User: The target is anaerobic ribonucleoside-triphosphate reductase activating protein from Alphaproteobacteria: MSDIQIGGLVSFTTIDYPGKLAAVLFLRGCPLRCVYCSNPHLLNVGDGEYDPDKVFDWLRNRVGKLEAVVFSGGEALMQGDAAIDYMRRVRDLGFKIGLHTNGFYPENLARAADTVDWIGLDYKTTRDKYGALSGQNIAHDRMIHSLDIWQATGKDYEVRITCDPRFVSKLDLMEITRDLHNRGVQKIAIQKYIPHFEDNEHGTTPAQRNQFFDDANLRDTINGLFASVIWRE

The starting binder is a nanobody: EVQLVESGGGLVQPGRSLTLSCAASGFINPGVEMGWYRQAPGKQRELVAAIRREKIKYADSVKGRFTISRDNAKNSIYLQMNSLRPEDTALYYCAATFIALQRQYWGQGTQVTVSS

Predicted structure:
């Protein structure tokens, strides 16, 4: 009997595990309280909205149609061994296992490393702004620890930067990308911030959100630092 | 694949009402933000109303006249548009926003024309 708490599902995606046809499972619980939180309804650990055994049976019927299952949500690793055990069961069906993670649980990531095939790791802002953005002063250090752990596995990954102009200036983006370059990261994604209606009315303007993507010199400089840069608009 | 299909648009006289429907598929997540946007000729697309769980936001121009609602069993949202005015004339789009994925999905739109 699975005890993981699943709060949502995307039945098909081509983007959330590069090169694979995938489903996404959104697990409940997150230690962070990001200003731009992508799934604020998933922040608290509680009863899941979906029966994990029915989700598992649904996935079994997709063997041969989907190639991967991505675990996302708040922070899937917050559920610890329950999440890792469920990932293993899904892997045993024949799926590749992807993980979108904020990196706050490097020890849990290490325990998951034999089961997870690919991660998308969030690098949210510069070290000095991480506490204000995430609500956790240690979150940057824990994310870097997670990066180190994953790099040691030799497995594939990408590092993702969401360019919320309230927390990431162009200079900040250069600082982040140089740090990642110096750490040997080869694949990154630069993601346009998409506001949701629960943001303040005066949060960001379209021009502020577009500024990174419209700057050819910035794009050329960053593209030169990595083997792969994906600009996700 | 996430898909959104709008319906219910049409030509109506000022002061009348319409109900728009948006049927969603390809996801099972009642916490996803869903909403109605509109675009009049020559204008930018603007938010009309959005809903996520129990929280709702309306554009000031439609507050008190339009009501958004959601039916989780049908994976659908609705827009009840009362007291329609000529300035409500626009192509109305349904959208679903997955902030965790930094992605929006859009329907094809349904035309609402308010004219005598």
């Amino acid at each position: 009997m699975s005890d993981i708490q699943i709060g949502g599902l995307v039945s098909f995606t081509t983007i959330d595990y590069p090169g694979k046809l995938a489903a996404v499972l959104f697990l409940r619980g997150c230690p962070l309280r990001c200003v731009y939180c992508s799934n604020p309804h998933l922040l608290n650990v509680g009863d899941g909205e979906y029966d994990p055994d029915k989700v598992f049976d649904w996935l079994r019927n997709r063997v041969g149609k989907l190639e991967a299952v991505v675990f996302s949500g708040g922070e899937a690793l917050m559920q610890g061994d329950a999440a890792i055990d469920y990932m293993r069961r899904v892997r045993d069906l024949g799926f590749k296992i992807g993980l979108h993670t904020n990196g706050f649980y490097p020890e849990n990531l290490a325990r998951a490393a034999d089961t997870v095939d690919w991660i998308g790791l969030d690098y949210k802002t510069t070290r000095d702004k991480y506490g204000a953005l995430s609500g956790q002063n240690i979150a940057h250090d824990r994310m870097i620890h997670s990066l180190d752990i994953w790099q040691a596995t030799g497995k594939d990954y990408e590092v993702r930067i969401t360019c919320d102009p309230r927390f990431v200036s162009k200079l900040d983006l250069m600082e982040i990308t140089r740090d990642l370059h110096n750490r040997g990261v080869q694949k990154i994604a630069i993601q346009k911030y998409i506001p949701h209606f629960e943001d303040n009315e005066h949060g960001t303007t379209p021009a502020q959100r577009n500024q990174f993507f419209d700057d050819a010199n910035l794009r050329d400089t960053i593209n030169g630092l990595f083997a792969s840069v994906i600009w996700r608009e | 694949e996430v898909q959104l299909v709008e319906s219910g648009g049409g030509l109506v006289q000022p002061g009348r009402s319409l109900t728009l429907s948006c049927a969603a598929s390809g996801f099972i997540n009642p916490g996803v933000e869903m909403g109605w946007y509109r675009q009049a000729p020559g204008k930018q697309r603007e938010l009309v109303a959005a809903i996520r769980r129990e929280k709702i936001k309306y554009a000031d121009s439609v507050k008190g006249r339009f009501t958004i609602s959601r039916d989780n069993a049908k994976n659908s949202i609705y827009l009840q548009m009362n007291s329609l005015r000529p300035e409500d004339t626009a192509l109305y789009y349904c959208a679903a926003t997955f902030i965790a994925l930094q992605r929006q999905y859009w329907g094809q739109g349904t035309q609402v024309t308010v004219s005598s």

Where does it sit?

Reply: Numbering each chain sequentially, rather than by an antibody scheme, CDR1 lies along target Gly8 to Ser11, and CDR2 covers target Phe197 and Glu198. CDR3 reaches target Asp16, Phe26 and Ile194. All structures and outcomes here are computed, not measured.

User: Binder Lys55 rests on target Phe197 and salt-bridges Glu198, while binder Gln104 contacts target Ile194. Could Lys55 to Met with Gln104 to Tyr cost some grip?

Reply: Yes, the predicted grip loosens, so the start remains the working design. No reliable pose emerges. Losing the salt bridge may matter, but neither mutation is isolated.

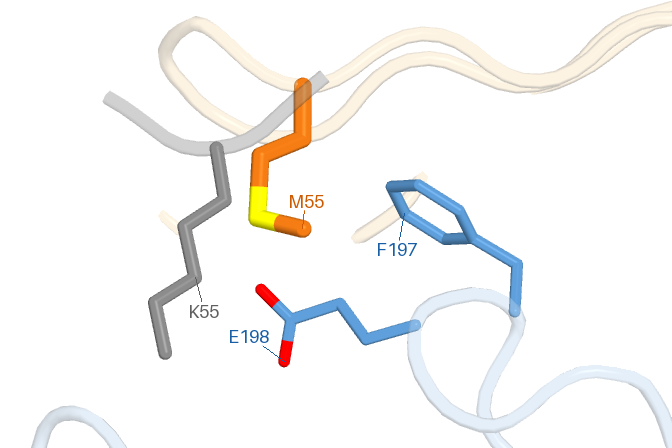
Lys55 to Met near target Phe197 and Glu198, with the old side chain gray, the new one orange and target residues blue. These views use one predicted model apiece and draw its polar contacts as dashes; only those that persist from model to model count as bonds in the text.

User: In CDR3, Gln102 touches target Thr162 and hydrogen-bonds to Ile194's backbone. Binder Arg103 lies against target Ile15 and salt-bridges Asp16. Where does Gln102 to Leu with Arg103 to Val stand?

Reply: Far behind the working design in predicted binding, with no dependable pose. Hydrocarbon side chains can make neither polar interaction, which probably contributes.

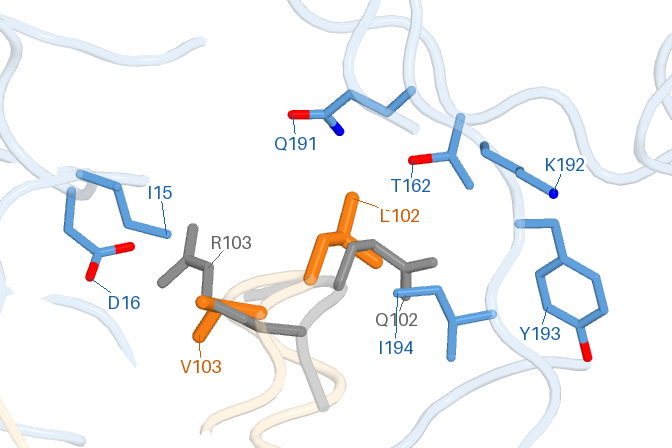
Gln102 to Leu and Arg103 to Val near target Ile15, Asp16, Thr162 and Ile194.

User: Ile56 in CDR2 only grazes target Phe197. Would Ile56 to Val mature affinity?

Reply: No, predicted affinity stays about flat, and Ile56 remains. Valine grazes Phe197 too, so the missing methyl group seems unimportant. Elsewhere, binder Gln102 gains contact with target Gln191, and binder Lys55 loses its packing against target Glu198.

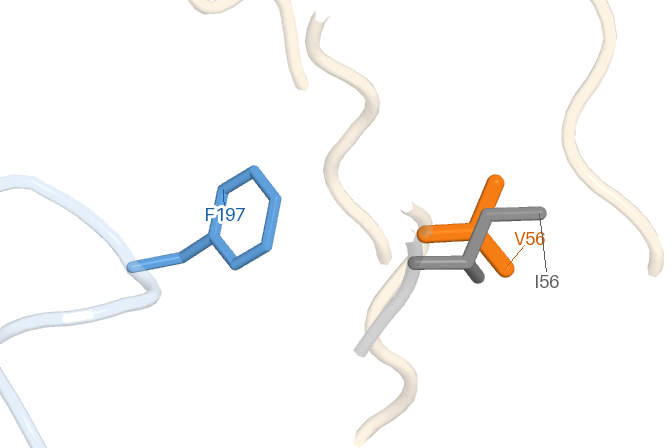
Ile56 to Val beside target Phe197.

User: Phe27 in CDR1 sits against target Val10. Any binding benefit from Phe27 to Tyr?

Reply: None. It is a large predicted liability, and the variant cannot be placed reliably. Tyrosine adds only a hydroxyl, which may lack room or a hydrogen-bond partner here.

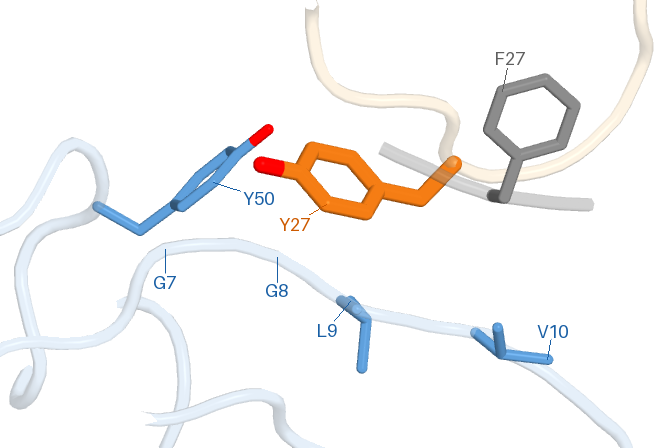
Phe27 to Tyr, laid onto the earlier design's pose, near target Gly8, Val10 and Tyr50.

User: Could binder Arg103 to Leu alone, replacing the side chain that meets target Ile15 and Asp16, weaken the hold?

Reply: Yes, the modelled hold weakens sharply, leaving no trustworthy pose. Leucine is hydrophobic like Ile15 but cannot pair with Asp16, which suggests the salt bridge matters.

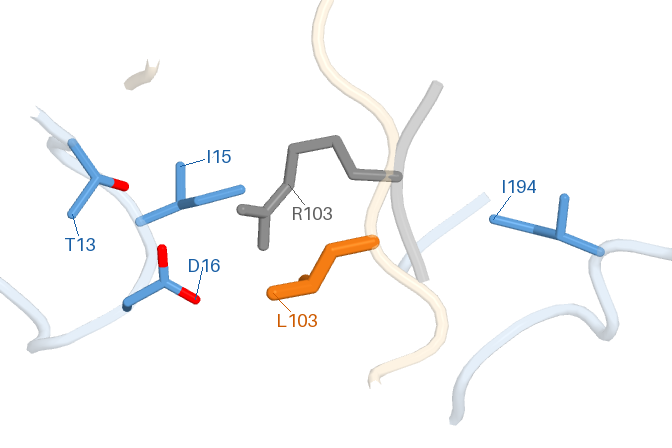
Arg103 to Leu near target Thr13, Ile15, Asp16 and Ile194.

User: Arg52 in CDR2 leans on target Phe197 and salt-bridges Glu198. Where does Arg52 to Asn rank?

Reply: Ahead in predicted binding, so it becomes the working design. Asparagine keeps the Phe197 contact and hydrogen-bonds to Glu198. A compact polar group may fit more easily here, especially as binder Lys55 already offers Glu198 a positive charge.

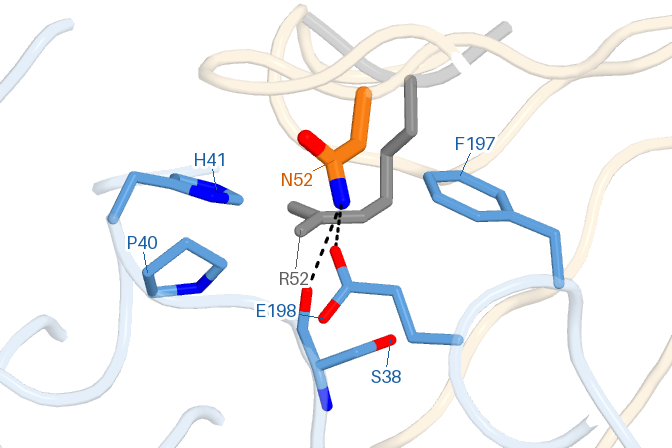
Arg52 to Asn near target Ser38, Phe197 and Glu198.

User: Would binder Arg103 to Asn, at the contact with target Ile15 and Asp16, count as affinity-maturing?

Reply: No, predicted affinity erodes severely, and the pose is uncertain. Polarity alone seems insufficient, since asparagine lacks arginine's reach and charge.

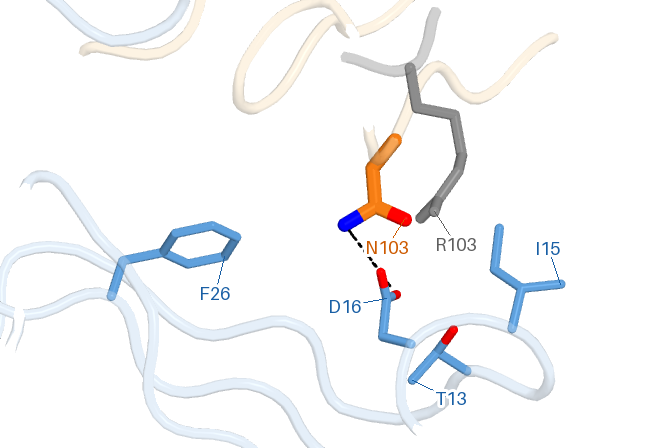
Arg103 to Asn near target Thr13, Ile15, Asp16 and Phe26.

User: Gly26 in CDR1 hydrogen-bonds through its backbone to target Ser11, and binder Arg103 pairs with target Asp16. Any benefit from Gly26 to Ala with Arg103 to Phe?

Reply: None. Predicted binding is far worse, with no clear pose. That fits the other Arg103 replacements, though alanine's share cannot be separated.

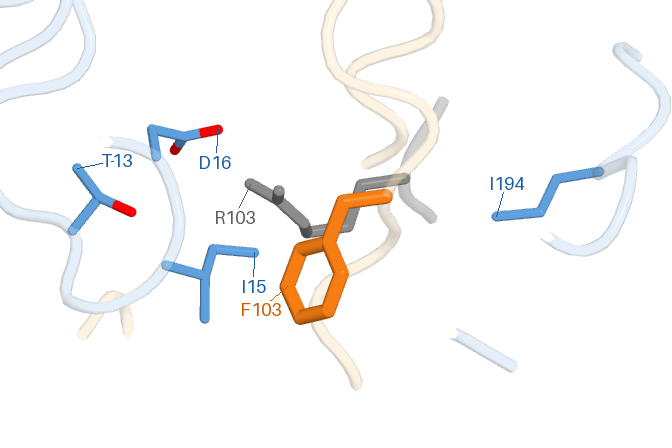
Arg103 to Phe near target Thr13, Ile15, Asp16 and Ile194.

User: Could binder Gly26 to Thr alone, at that backbone contact with target Ser11, cost some grip?

Reply: Yes, the computed grip loosens greatly, and no convincing pose remains. A branched side chain may crowd Ser11 or resist a backbone shape that glycine adopts easily.

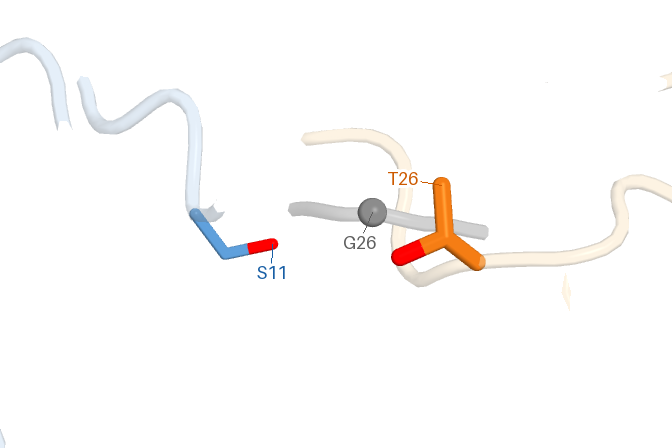
Gly26 to Thr beside target Ser11.

User: Gly31 in CDR1 now just brushes target Asn39 and His41, while binder Arg103 still meets target Ile15 and Asp16. Where does Gly31 to Asp with Arg103 to Leu stand?

Reply: Far behind the working design in predicted binding, without a reliable pose. Arg103 to Leu is very damaging alone in the starting design, so this says little about Asp31.

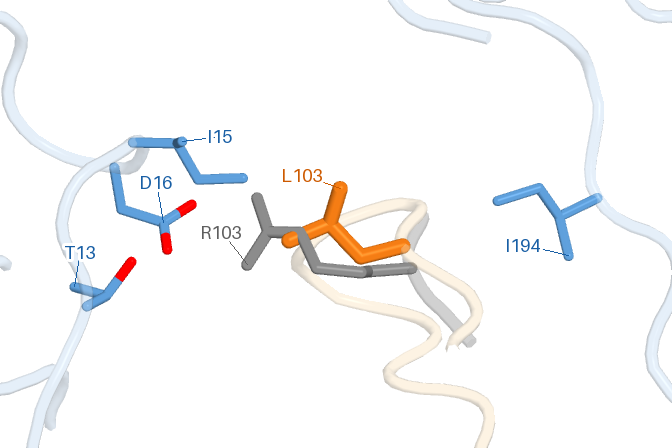
Arg103 to Leu with target Thr13, Ile15, Asp16 and Ile194.

User: Gln104 in CDR3 rests against target Ile194. Would Gln104 to Arg mature affinity?

Reply: Yes, predicted affinity improves, and Arg104 joins Asn52 in the working design. Arginine keeps the Ile194 contact and adds a hydrogen bond to the backbone of target Pro195. Its longer side chain probably brings a donor within reach of that carbonyl.

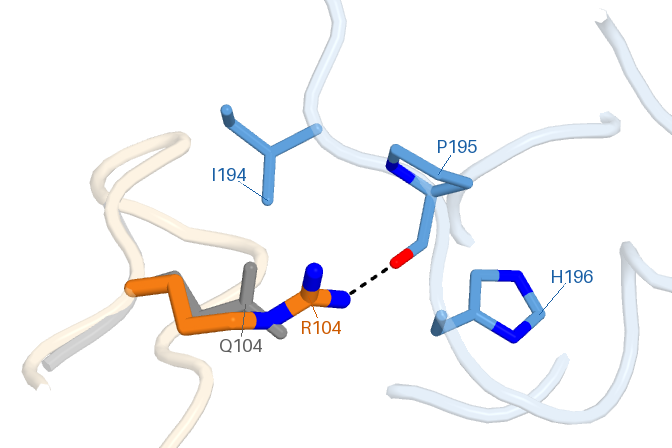
Gln104 to Arg near target Ile194, Pro195 and His196.

User: Any benefit from binder Gly26 to Tyr, where the backbone bonds to target Ser11?

Reply: None. It carries a heavy predicted penalty, and its pose is unresolved. With threonine and tyrosine both faring badly, the position likely needs glycine's small size or flexibility.

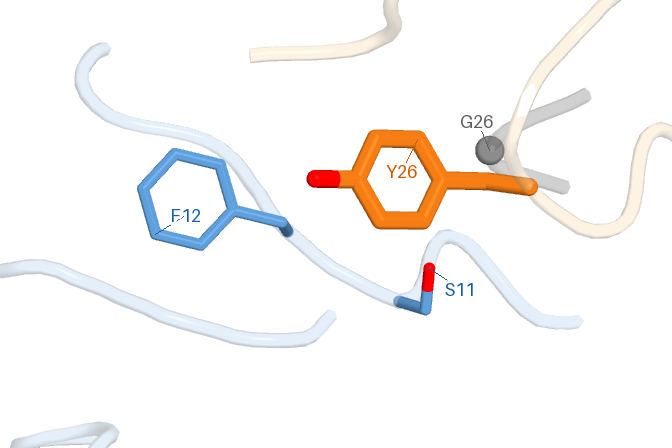
Gly26 to Tyr near target Ser11 and Phe12.

User: In the working design, Asn29 in CDR1 only skims target Tyr50, and Arg53 in CDR2 has no consistent partner. Could Asn29 to Met with Arg53 to Thr loosen the grip?

Reply: No, the predicted grip tightens, and both mutations are carried forward. Met29 settles against target Gly8 and Phe26, while Thr53 lightly touches target Pro40 and His41. Binder Glu54 and Ile99 also gain contacts with target Pro40 and Tyr36, respectively. Methionine may fill a hydrophobic patch, and threonine may let CDR2 sit closer, but neither can be credited alone.

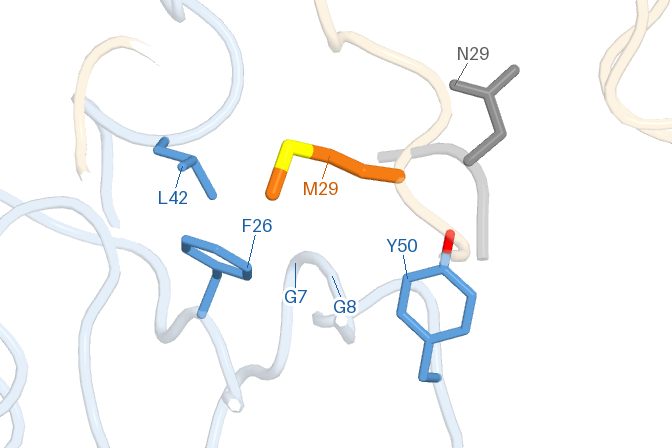
Asn29 to Met near target Gly8, Phe26, Leu42 and Tyr50.

User: Binder Asn52 now contacts target Phe197 without the Glu198 hydrogen bond. Where does Asn52 to Leu stand?

Reply: Behind the working design in predicted binding, so Asn52 stays. Leucine touches target Ser38 as well as Phe197, but binder Glu54 loses target Pro40. Since arginine also trails asparagine, a small polar residue may suit this spot.

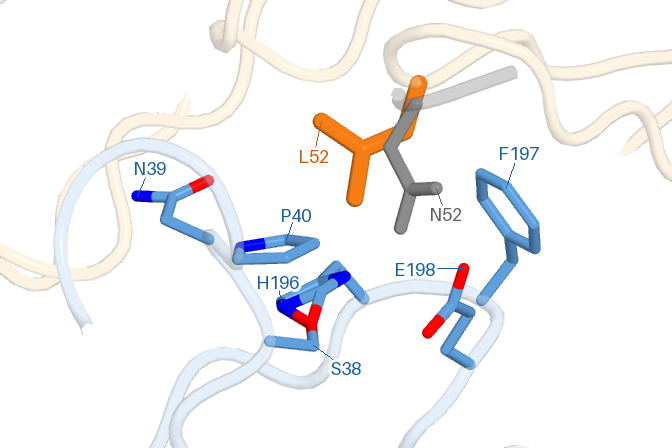
Asn52 to Leu near target Ser38, Pro40, Phe197 and Glu198.

User: Ile28 in CDR1 pairs backbone to backbone with target Leu9 and lies against Tyr50. Would Ile28 to Leu be affinity-maturing?

Reply: No, expected affinity is roughly level, and Ile28 stays. Leucine keeps both interactions and adds packing against Leu9, while binder Val2 meets target Val10. The extra contacts bring no evident gain, and either hydrophobic isomer seems to serve.

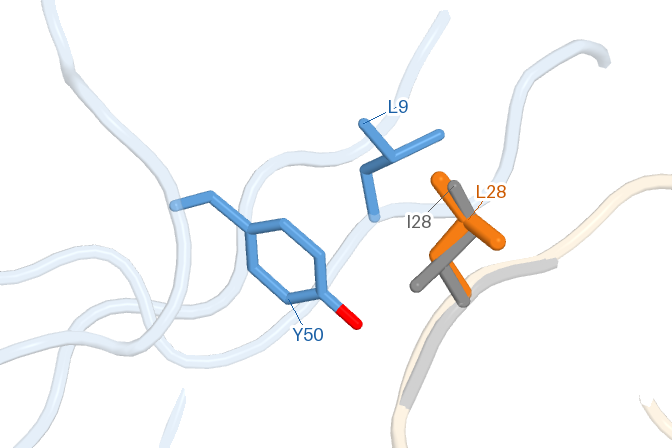
Ile28 to Leu near target Leu9 and Tyr50.

User: Which design is best overall?

Reply: The one combining Asn29 to Met, Arg52 to Asn, Arg53 to Thr and Gln104 to Arg: EVQLVESGGGLVQPGRSLTLSCAASGFIMPGVEMGWYRQAPGKQRELVAAINTEKIKYADSVKGRFTISRDNAKNSIYLQMNSLRPEDTALYYCAATFIALQRRYWGQGTQVTVSS

Its predicted binding is far better than the start's, though confidence in the modelled interface is moderate.

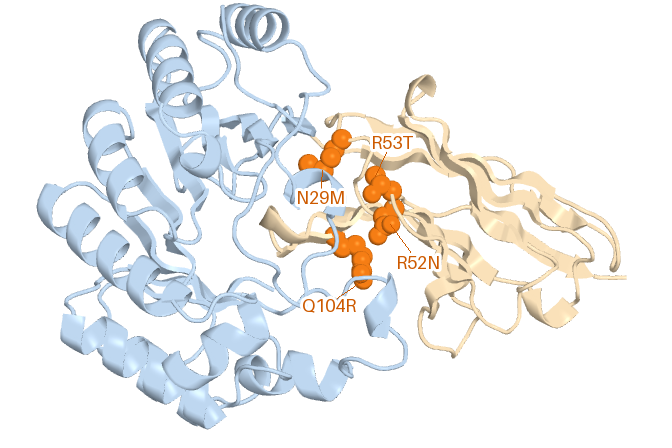
The whole final complex, target pale blue and binder pale orange, with side chains that differ from the start as orange spheres.

User: What does this target want from a binder?

Reply: In CDR1, the predictions favor backbone pairing from Gly26 and Ile28 to target Ser11 and Leu9, supported by hydrophobic side chains: Phe27, Ile or Leu at 28, and Met29, whose benefit is seen only together with Thr53.

In CDR2, they favor small, polar Asn52 against target Phe197, and possibly a positive Lys55 opposite target Glu198. In CDR3, they favor long, positive side chains, with Arg103 pairing with target Asp16 and Arg104 reaching the backbone of target Pro195.

They argue against bulk at binder position 26, a ring hydroxyl at 27, arginine or leucine at 52, and neutral replacements for Arg103.